# Fitting a nanobody to a bacterial nuclease family protein

The surface this nanobody covered, on a bacterial bifunctional nuclease family protein, was a patch of largely hydrophobic strands bordered by polar loops and the end of a helix. All structures were computer models, and the effects on binding were predicted from them, not measured.

Target: MSKLVEAEVAKVVISQVTEGQLVWLREKGKGEKGRRFVIVIGIFEALAMRRAMMGEAPPRPQTHELIYRILDGLNAQVERVTVSDLRDNTFYAVLTLRVGDKTVEIDARPSDALTIAVHYRVPVFVSEKVFREAAE

Starting nanobody: EVQLAESGGGLVEPGGSLRLSCAASGRISNIVAYGWGRQAPGKQRELVATIIGKYYRRYVDSVKGRFTISRDNAKNTVYLQMNSLKPEDTAVYYCNAEILDEYDTLSISWGQGTQVTVSS

In silico complex, binder last:
Amino acid sequence: MSKLVEAEVAKVVISQVTEGQLVWLREKGKGEKGRRFVIVIGIFEALAMRRAMMGEAPPRPQTHELIYRILDGLNAQVERVTVSDLRDNTFYAVLTLRVGDKTVEIDARPSDALTIAVHYRVPVFVSEKVFREAAE
Amino acid sequence: EVQLAESGGGLVEPGGSLRLSCAASGRISNIVAYGWGRQAPGKQRELVATIIGKYYRRYVDSVKGRFTISRDNAKNTVYLQMNSLKPEDTAVYYCNAEILDEYDTLSISWGQGTQVTVSS
């Protein structure tokens, strides 16, 4: 099992000139010396992430807001998100929930998992493998 | 300001190969992505390939499996390896760079272009 490093979403950039939106992840608490890398995500996920970062809600709940309402309604607590692996140019993530006394781990796209983590203001972790392989 | 200089274009027979190069200079630290576009006579310019970071590469469907984008960070150079060329690939090929300004706005800078002609 690879060591986990605490990280944060540093920046989300939405492009008007290309397909693909950019999300930078950075080691937490390391300033400019911290490692960082970019994940390319879709426009709908990037917009949801931006809303989460700004604390904004759309007039009607969209998919990500529906996810939050489902979690809240089931009394599921988001504990953390982990960007766990990079394999064949694809990033993998795990959403960790607490439901009562049980821990539930859910496979997720990093775009969705990170958006949920930002919305609930919970810790983000990245495996050391991912940082070593993806950091610029 | 970023300057992009393409090379490697030319005349090639169908089924042949060419490797395009694009050297980047100037304020290259703000470049977040490199790519290639092409414009055939009478058509709009289309994006052909994009490379972002170490692992993201994207291609237009018509060139998937035939073209490969790569970069050499030590030389600040981006390549487009074009294999199995078809007459339909005839176009002026332009290198591009996506640049993130101080306001987190992306803009695209284009090179002067290099002609690729695939003649039967």

Numbering is sequential along each chain, with no antibody scheme. At the start, the binder's Val32, Ile52, Tyr56 and Leu100 covered the target's strand residues Val13, Leu22, Trp24 and Val40, while binder Asp104 formed a salt bridge with target Lys11. This design was the first lead.

## 1. p.Lys54Leu and p.Asp104Trp

In silico, the affinity of the p.Lys54Leu and p.Asp104Trp variant fell far below the current lead's. In CDR2, Lys54 had hydrogen-bonded to the backbone of target Ala135, and in CDR3, Asp104 had paired with target Lys11. Neither hydrophobic side chain could reproduce that chemistry, and no reliable binding position emerged.

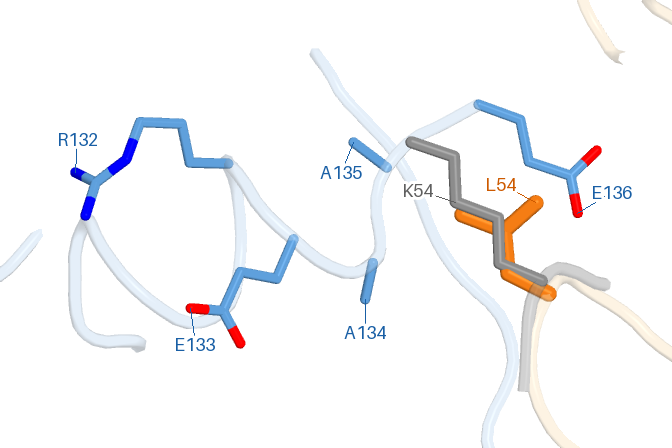
The p.Lys54Leu site, with the old side chain gray, the new one orange and target Arg132 to Glu136 blue. The close-ups each come from a single predicted structure, whose polar contacts are dashed; only those that persist from model to model count as bonds in the text.

## 2. p.Gly53Lys and p.Tyr56Arg

Carrying p.Gly53Lys and p.Tyr56Arg, the binder formed a far weaker predicted interaction than the current lead. In CDR2, Gly53 had grazed target Val38 and Glu136, while Tyr56 had rested on target Val40. The variant could not be placed confidently, perhaps because long, charged side chains suited those valines poorly.

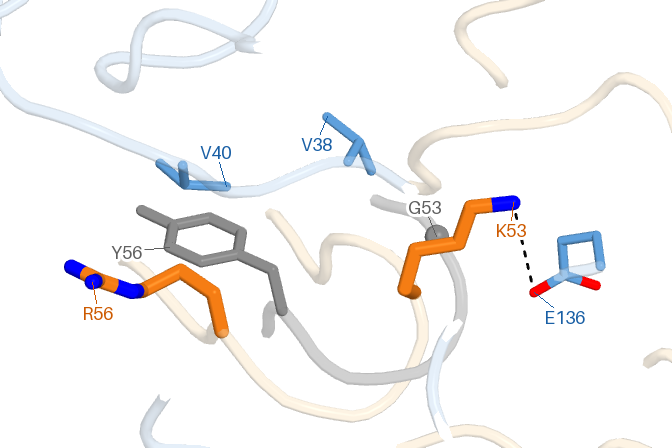
Substitutions p.Gly53Lys and p.Tyr56Arg beside target Val38, Val40 and Glu136.

## 3. p.Ile52Trp and p.Asp104Thr

The binder with p.Ile52Trp and p.Asp104Thr was predicted to underperform the current lead by a wide margin. Ile52 in CDR2 had nestled against target Leu22 and Val40, where tryptophan may have been too bulky. Threonine also lacked the charge to pair with target Lys11. The new contacts were uncertain.

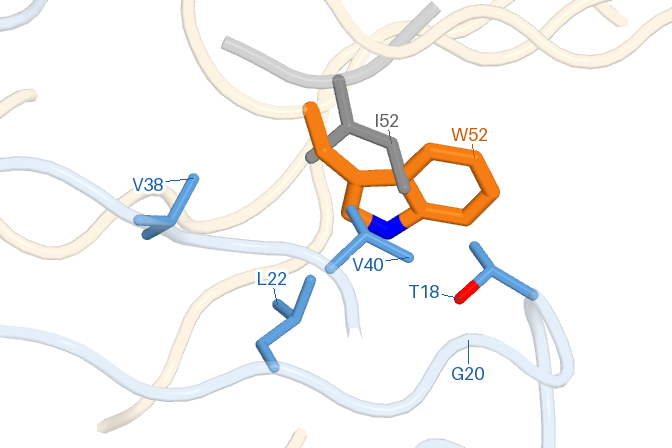
The p.Ile52Trp site with target Leu22, Val38 and Val40.

## 4. p.Val32Phe and p.Leu100Asp

Relative to the current lead, p.Val32Phe and p.Leu100Asp made the modelled interaction much weaker. Val32 in CDR1 had touched target Leu22 and Trp24, and Leu100 in CDR3 had covered target Val13. No dependable complex emerged. Either a crowding ring or a charge against this greasy patch could have been responsible.

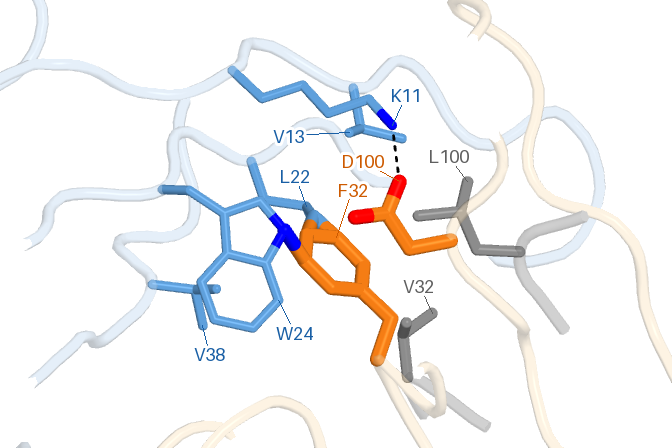
Substitutions p.Val32Phe and p.Leu100Asp near target Val13, Leu22 and Trp24.

## 5. p.Glu98Val and p.Leu106Ala

For p.Glu98Val and p.Leu106Ala, both in CDR3, the prediction was tighter binding than the current lead. Val98 gave up glutamate's hydrogen bond to target Thr18 but still lay against it. Leu106 had leaned on target Val13 and Ser15, whereas alanine only brushed Ser15 and Val17.

These thinner contacts did not explain the gain, though valine may have avoided the cost of partly burying a charge. Both substitutions were carried forward.

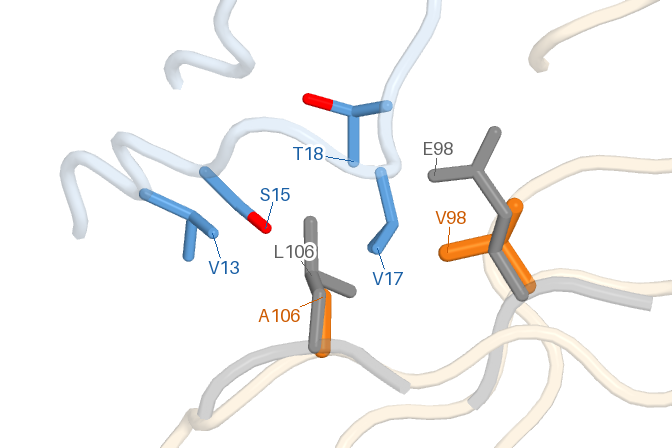
Substitutions p.Glu98Val and p.Leu106Ala with target Val13, Ser15, Val17 and Thr18.

## 6. p.Gly53Tyr and p.Asp104Tyr

The computed affinity of the p.Gly53Tyr and p.Asp104Tyr variant dropped steeply from the current lead's. One ring replaced a tiny glycine near target Val38, possibly with little room, and the other removed the acidic partner of target Lys11. The model gave no trustworthy placement.

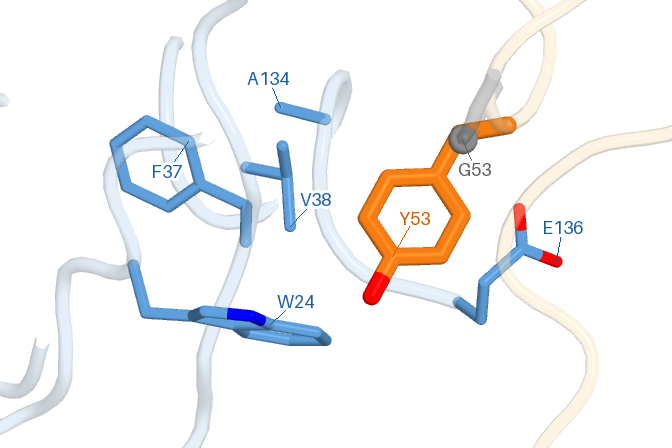
The p.Gly53Tyr site among target Trp24, Val38 and Glu136.

## 7. p.Tyr55Phe and p.Arg57Trp

Carrying p.Tyr55Phe and p.Arg57Trp in CDR2, the binder roughly matched the current lead in predicted strength. Phe55 kept tyrosine's contacts with target Leu86 and Asn89 and added Glu133 and Ala134, suggesting the hydroxyl was dispensable. Trp57 pressed on target Asn89, which arginine had only skimmed, and binder Ile52 reached target Thr18. The extra contact brought no clear benefit, so the lead stayed.

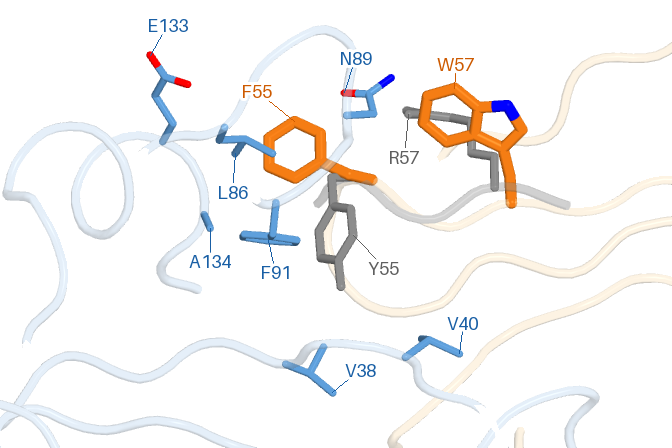
Substitutions p.Tyr55Phe and p.Arg57Trp beside target Leu86, Asn89, Glu133 and Ala134.

## 8. p.Thr50Glu and p.Asp104Phe

The binder with p.Thr50Glu and p.Asp104Phe trailed far behind the current lead in the predictions. Thr50 in CDR2 had sat against target Glu19, so glutamate there risked repulsion, while phenylalanine could not form the salt bridge to target Lys11. Where the variant would sit remained unclear.

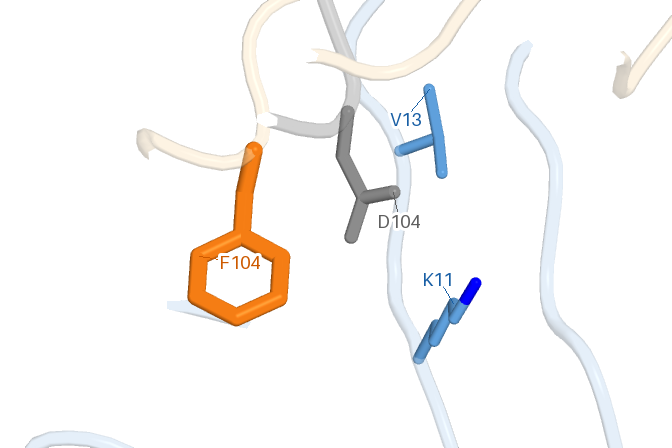
The p.Asp104Phe site with target Lys11 and Val13.

## 9. p.Ile52Trp and p.Ala106Ser

Against the current lead, p.Ile52Trp and p.Ala106Ser greatly weakened the computed interaction, leaving no convincing arrangement. Ala106 had made only glancing contact with target Ser15 and Val17, so the likelier cause was tryptophan's bulk against target Leu22 and Val40.

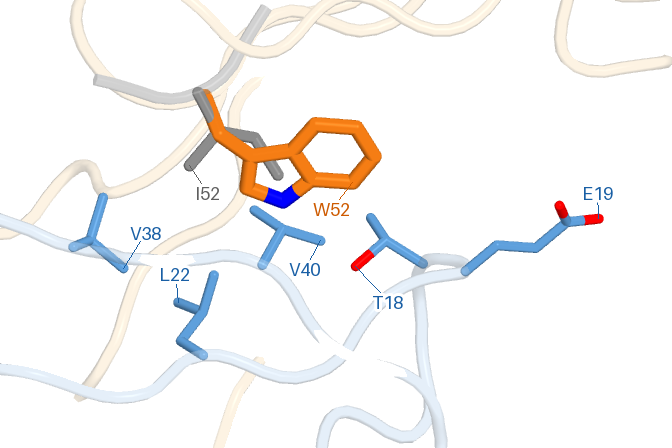
The p.Ile52Trp site near target Glu19, Leu22, Val38 and Val40.

## 10. p.Ile52Gln and p.Asp104Ser

With p.Ile52Gln and p.Asp104Ser, binding was expected to be far looser than the current lead's. Glutamine put a polar amide where isoleucine had met target Leu22 and Val40, and serine offered target Lys11 no charge. Either could explain why the binder found no clear position.

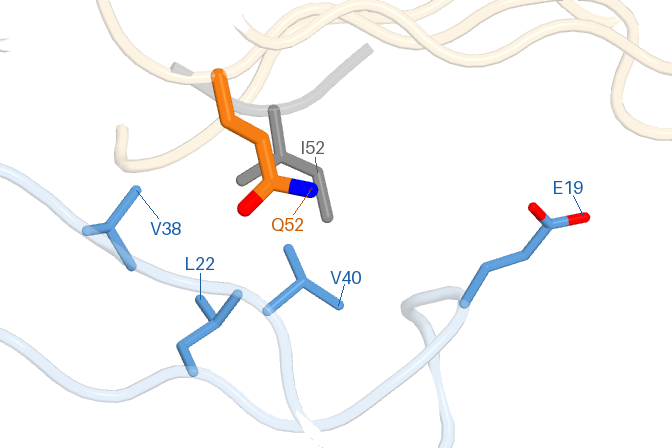
The p.Ile52Gln site with target Glu19, Leu22, Val38 and Val40.

## 11. p.Asp104Phe and p.Ser107Tyr

In silico, the p.Asp104Phe and p.Ser107Tyr variant's affinity declined sharply from the current lead's. Phe104 still touched target Lys11, but without a salt bridge. Nearby in CDR3, Tyr107 merely grazed target Val17, as serine had. The lost charge pairing therefore seemed the better explanation.

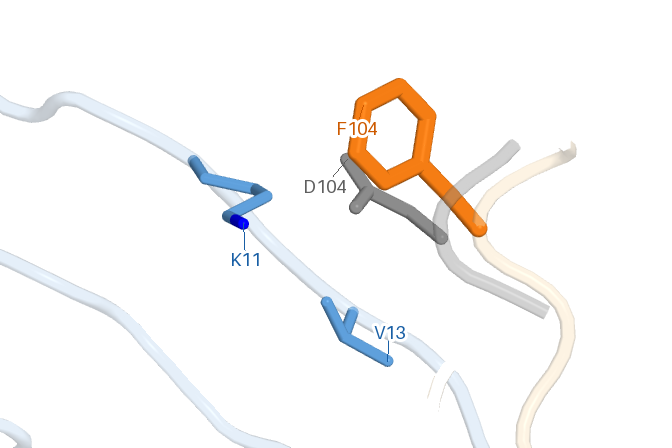
Substitution p.Asp104Phe beside target Lys11 and Val13.

## 12. p.Val32Ile and p.Tyr56Leu

Carrying p.Val32Ile and p.Tyr56Leu, the binder made a much weaker modelled interaction than the current lead. Ile32 kept target Trp24 but lost Leu22, while Leu56 still met target Val40. Binder Ile52 and Lys54 lost their contacts with target Val40 and Ala134, respectively, suggesting that even hydrophobic replacements could disturb the fit.

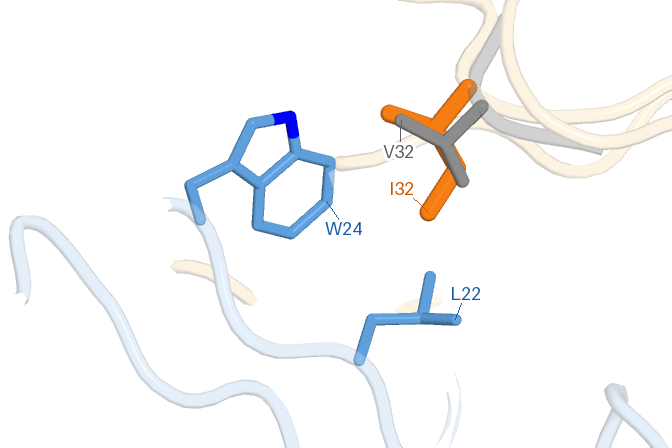
The p.Val32Ile site with target Leu22 and Trp24.

## 13. p.Tyr56Leu and p.Leu100Ile

The binder with p.Tyr56Leu and p.Leu100Ile was predicted to underperform the current lead. Leu56 retained target Val40, and Ile100 added target Trp24 to Val13. Binder Arg58 gained a hydrogen bond to target Glu19's backbone, and binder Ala106 settled on target Ser15. Losses apparently outweighed these gains: binder Ile52, Lys54 and Asp104 no longer lay snugly against target Leu22, Ala134 and Lys11, respectively.

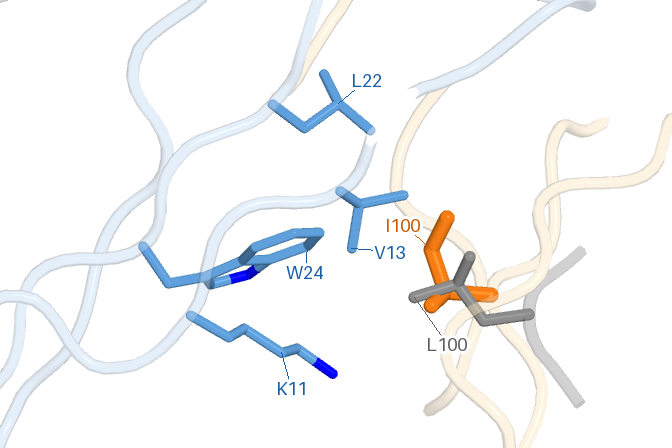
The p.Leu100Ile site among target Lys11, Val13, Leu22 and Trp24.

## 14. p.Ile52Lys and p.Tyr56Ile

Relative to the current lead, p.Ile52Lys and p.Tyr56Ile made the predicted interaction far weaker. Both original residues had covered target Val40. Adding a charge and removing a ring plausibly spoiled that hydrophobic cluster, though the model was too uncertain to show how.

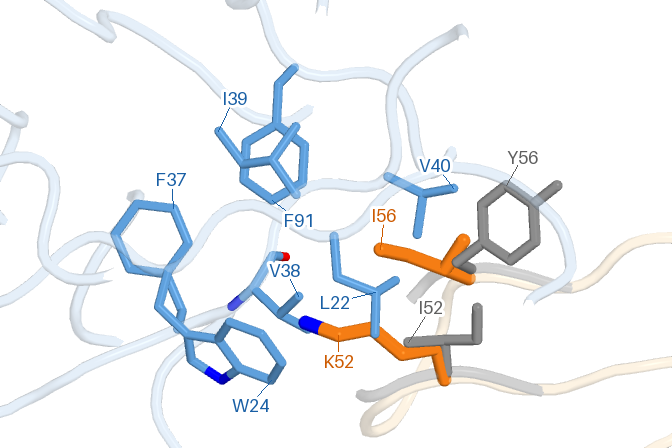
Substitutions p.Ile52Lys and p.Tyr56Ile, overlaid on the earlier design's pose, near target Leu22, Val38 and Val40.

## 15. p.Arg58Glu and p.Asp104Asn

For p.Arg58Glu and p.Asp104Asn, the prediction was looser binding than the current lead. Arg58 in CDR2 had lightly touched target Glu19, whereas Glu58 made no lasting contact, perhaps through repulsion. Asn104, similar in shape to aspartate but neutral, lost the salt bridge and only brushed target Lys11 and Val13.

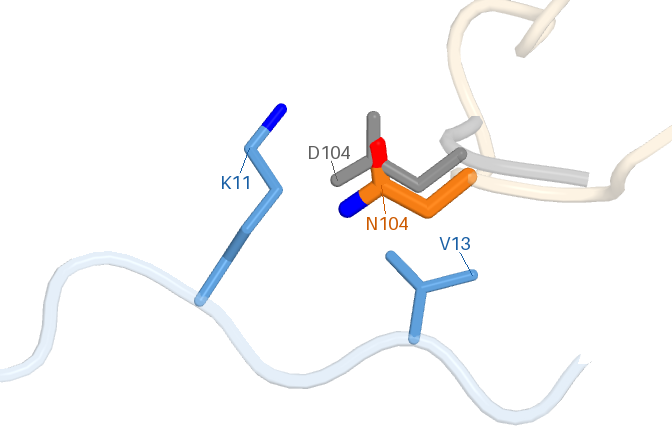
The p.Asp104Asn site with target Lys11 and Val13.

## 16. p.Arg58Lys and p.Ile108Glu

In silico, the p.Arg58Lys and p.Ile108Glu variant's affinity improved over the current lead's. Lys58 turned arginine's faint touch on target Glu19 into close contact and a salt bridge. In CDR3, Glu108 rested on target Val17, whereas isoleucine had lacked a consistent partner. Either could have helped, and both were kept.

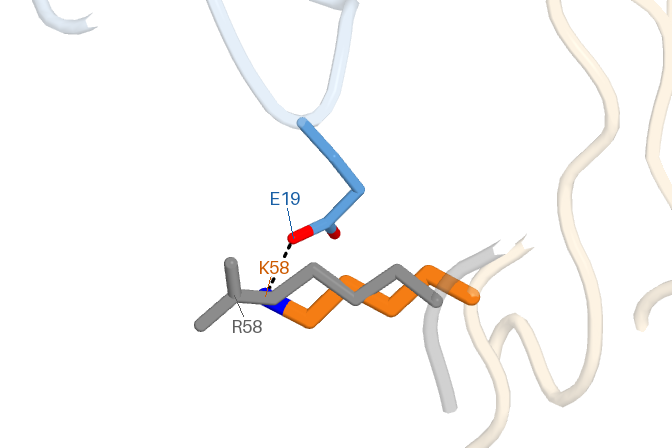
Substitution p.Arg58Lys beside target Glu19.

## What this target wants from a binder

The best design combined p.Arg58Lys, p.Glu98Val, p.Leu106Ala and p.Ile108Glu. Its predicted binding was far better than the starting nanobody's, with moderate confidence in the modelled interface.

Final nanobody: EVQLAESGGGLVEPGGSLRLSCAASGRISNIVAYGWGRQAPGKQRELVATIIGKYYRKYVDSVKGRFTISRDNAKNTVYLQMNSLKPEDTAVYYCNAVILDEYDTASESWGQGTQVTVSS

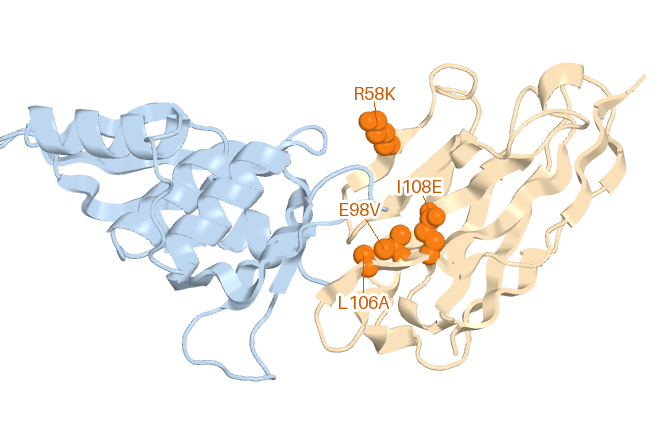
The final complex, with the target pale blue, the binder pale orange and side chains that differ from the start as orange spheres.

The predictions favored keeping the binder's hydrophobic Val32, Ile52, Tyr56 and Leu100 over the target's strands, an aromatic ring at binder position 55 against target Leu86 and Asn89, and binder Lys54 beside the helix. At the edges they favored opposite charges, with binder Asp104 facing target Lys11 and binder Lys58 facing target Glu19. The target's Val17 and Thr18 loop was best served by binder Val98 and Glu108, alongside a small Ala106.

Because substitutions came in pairs, each single-position lesson is an inference. Still, the predictions argued against removing the acid at binder position 104, enlarging Gly53, replacing Tyr56, making position 52 bulky or polar, or placing an acid opposite target Glu19.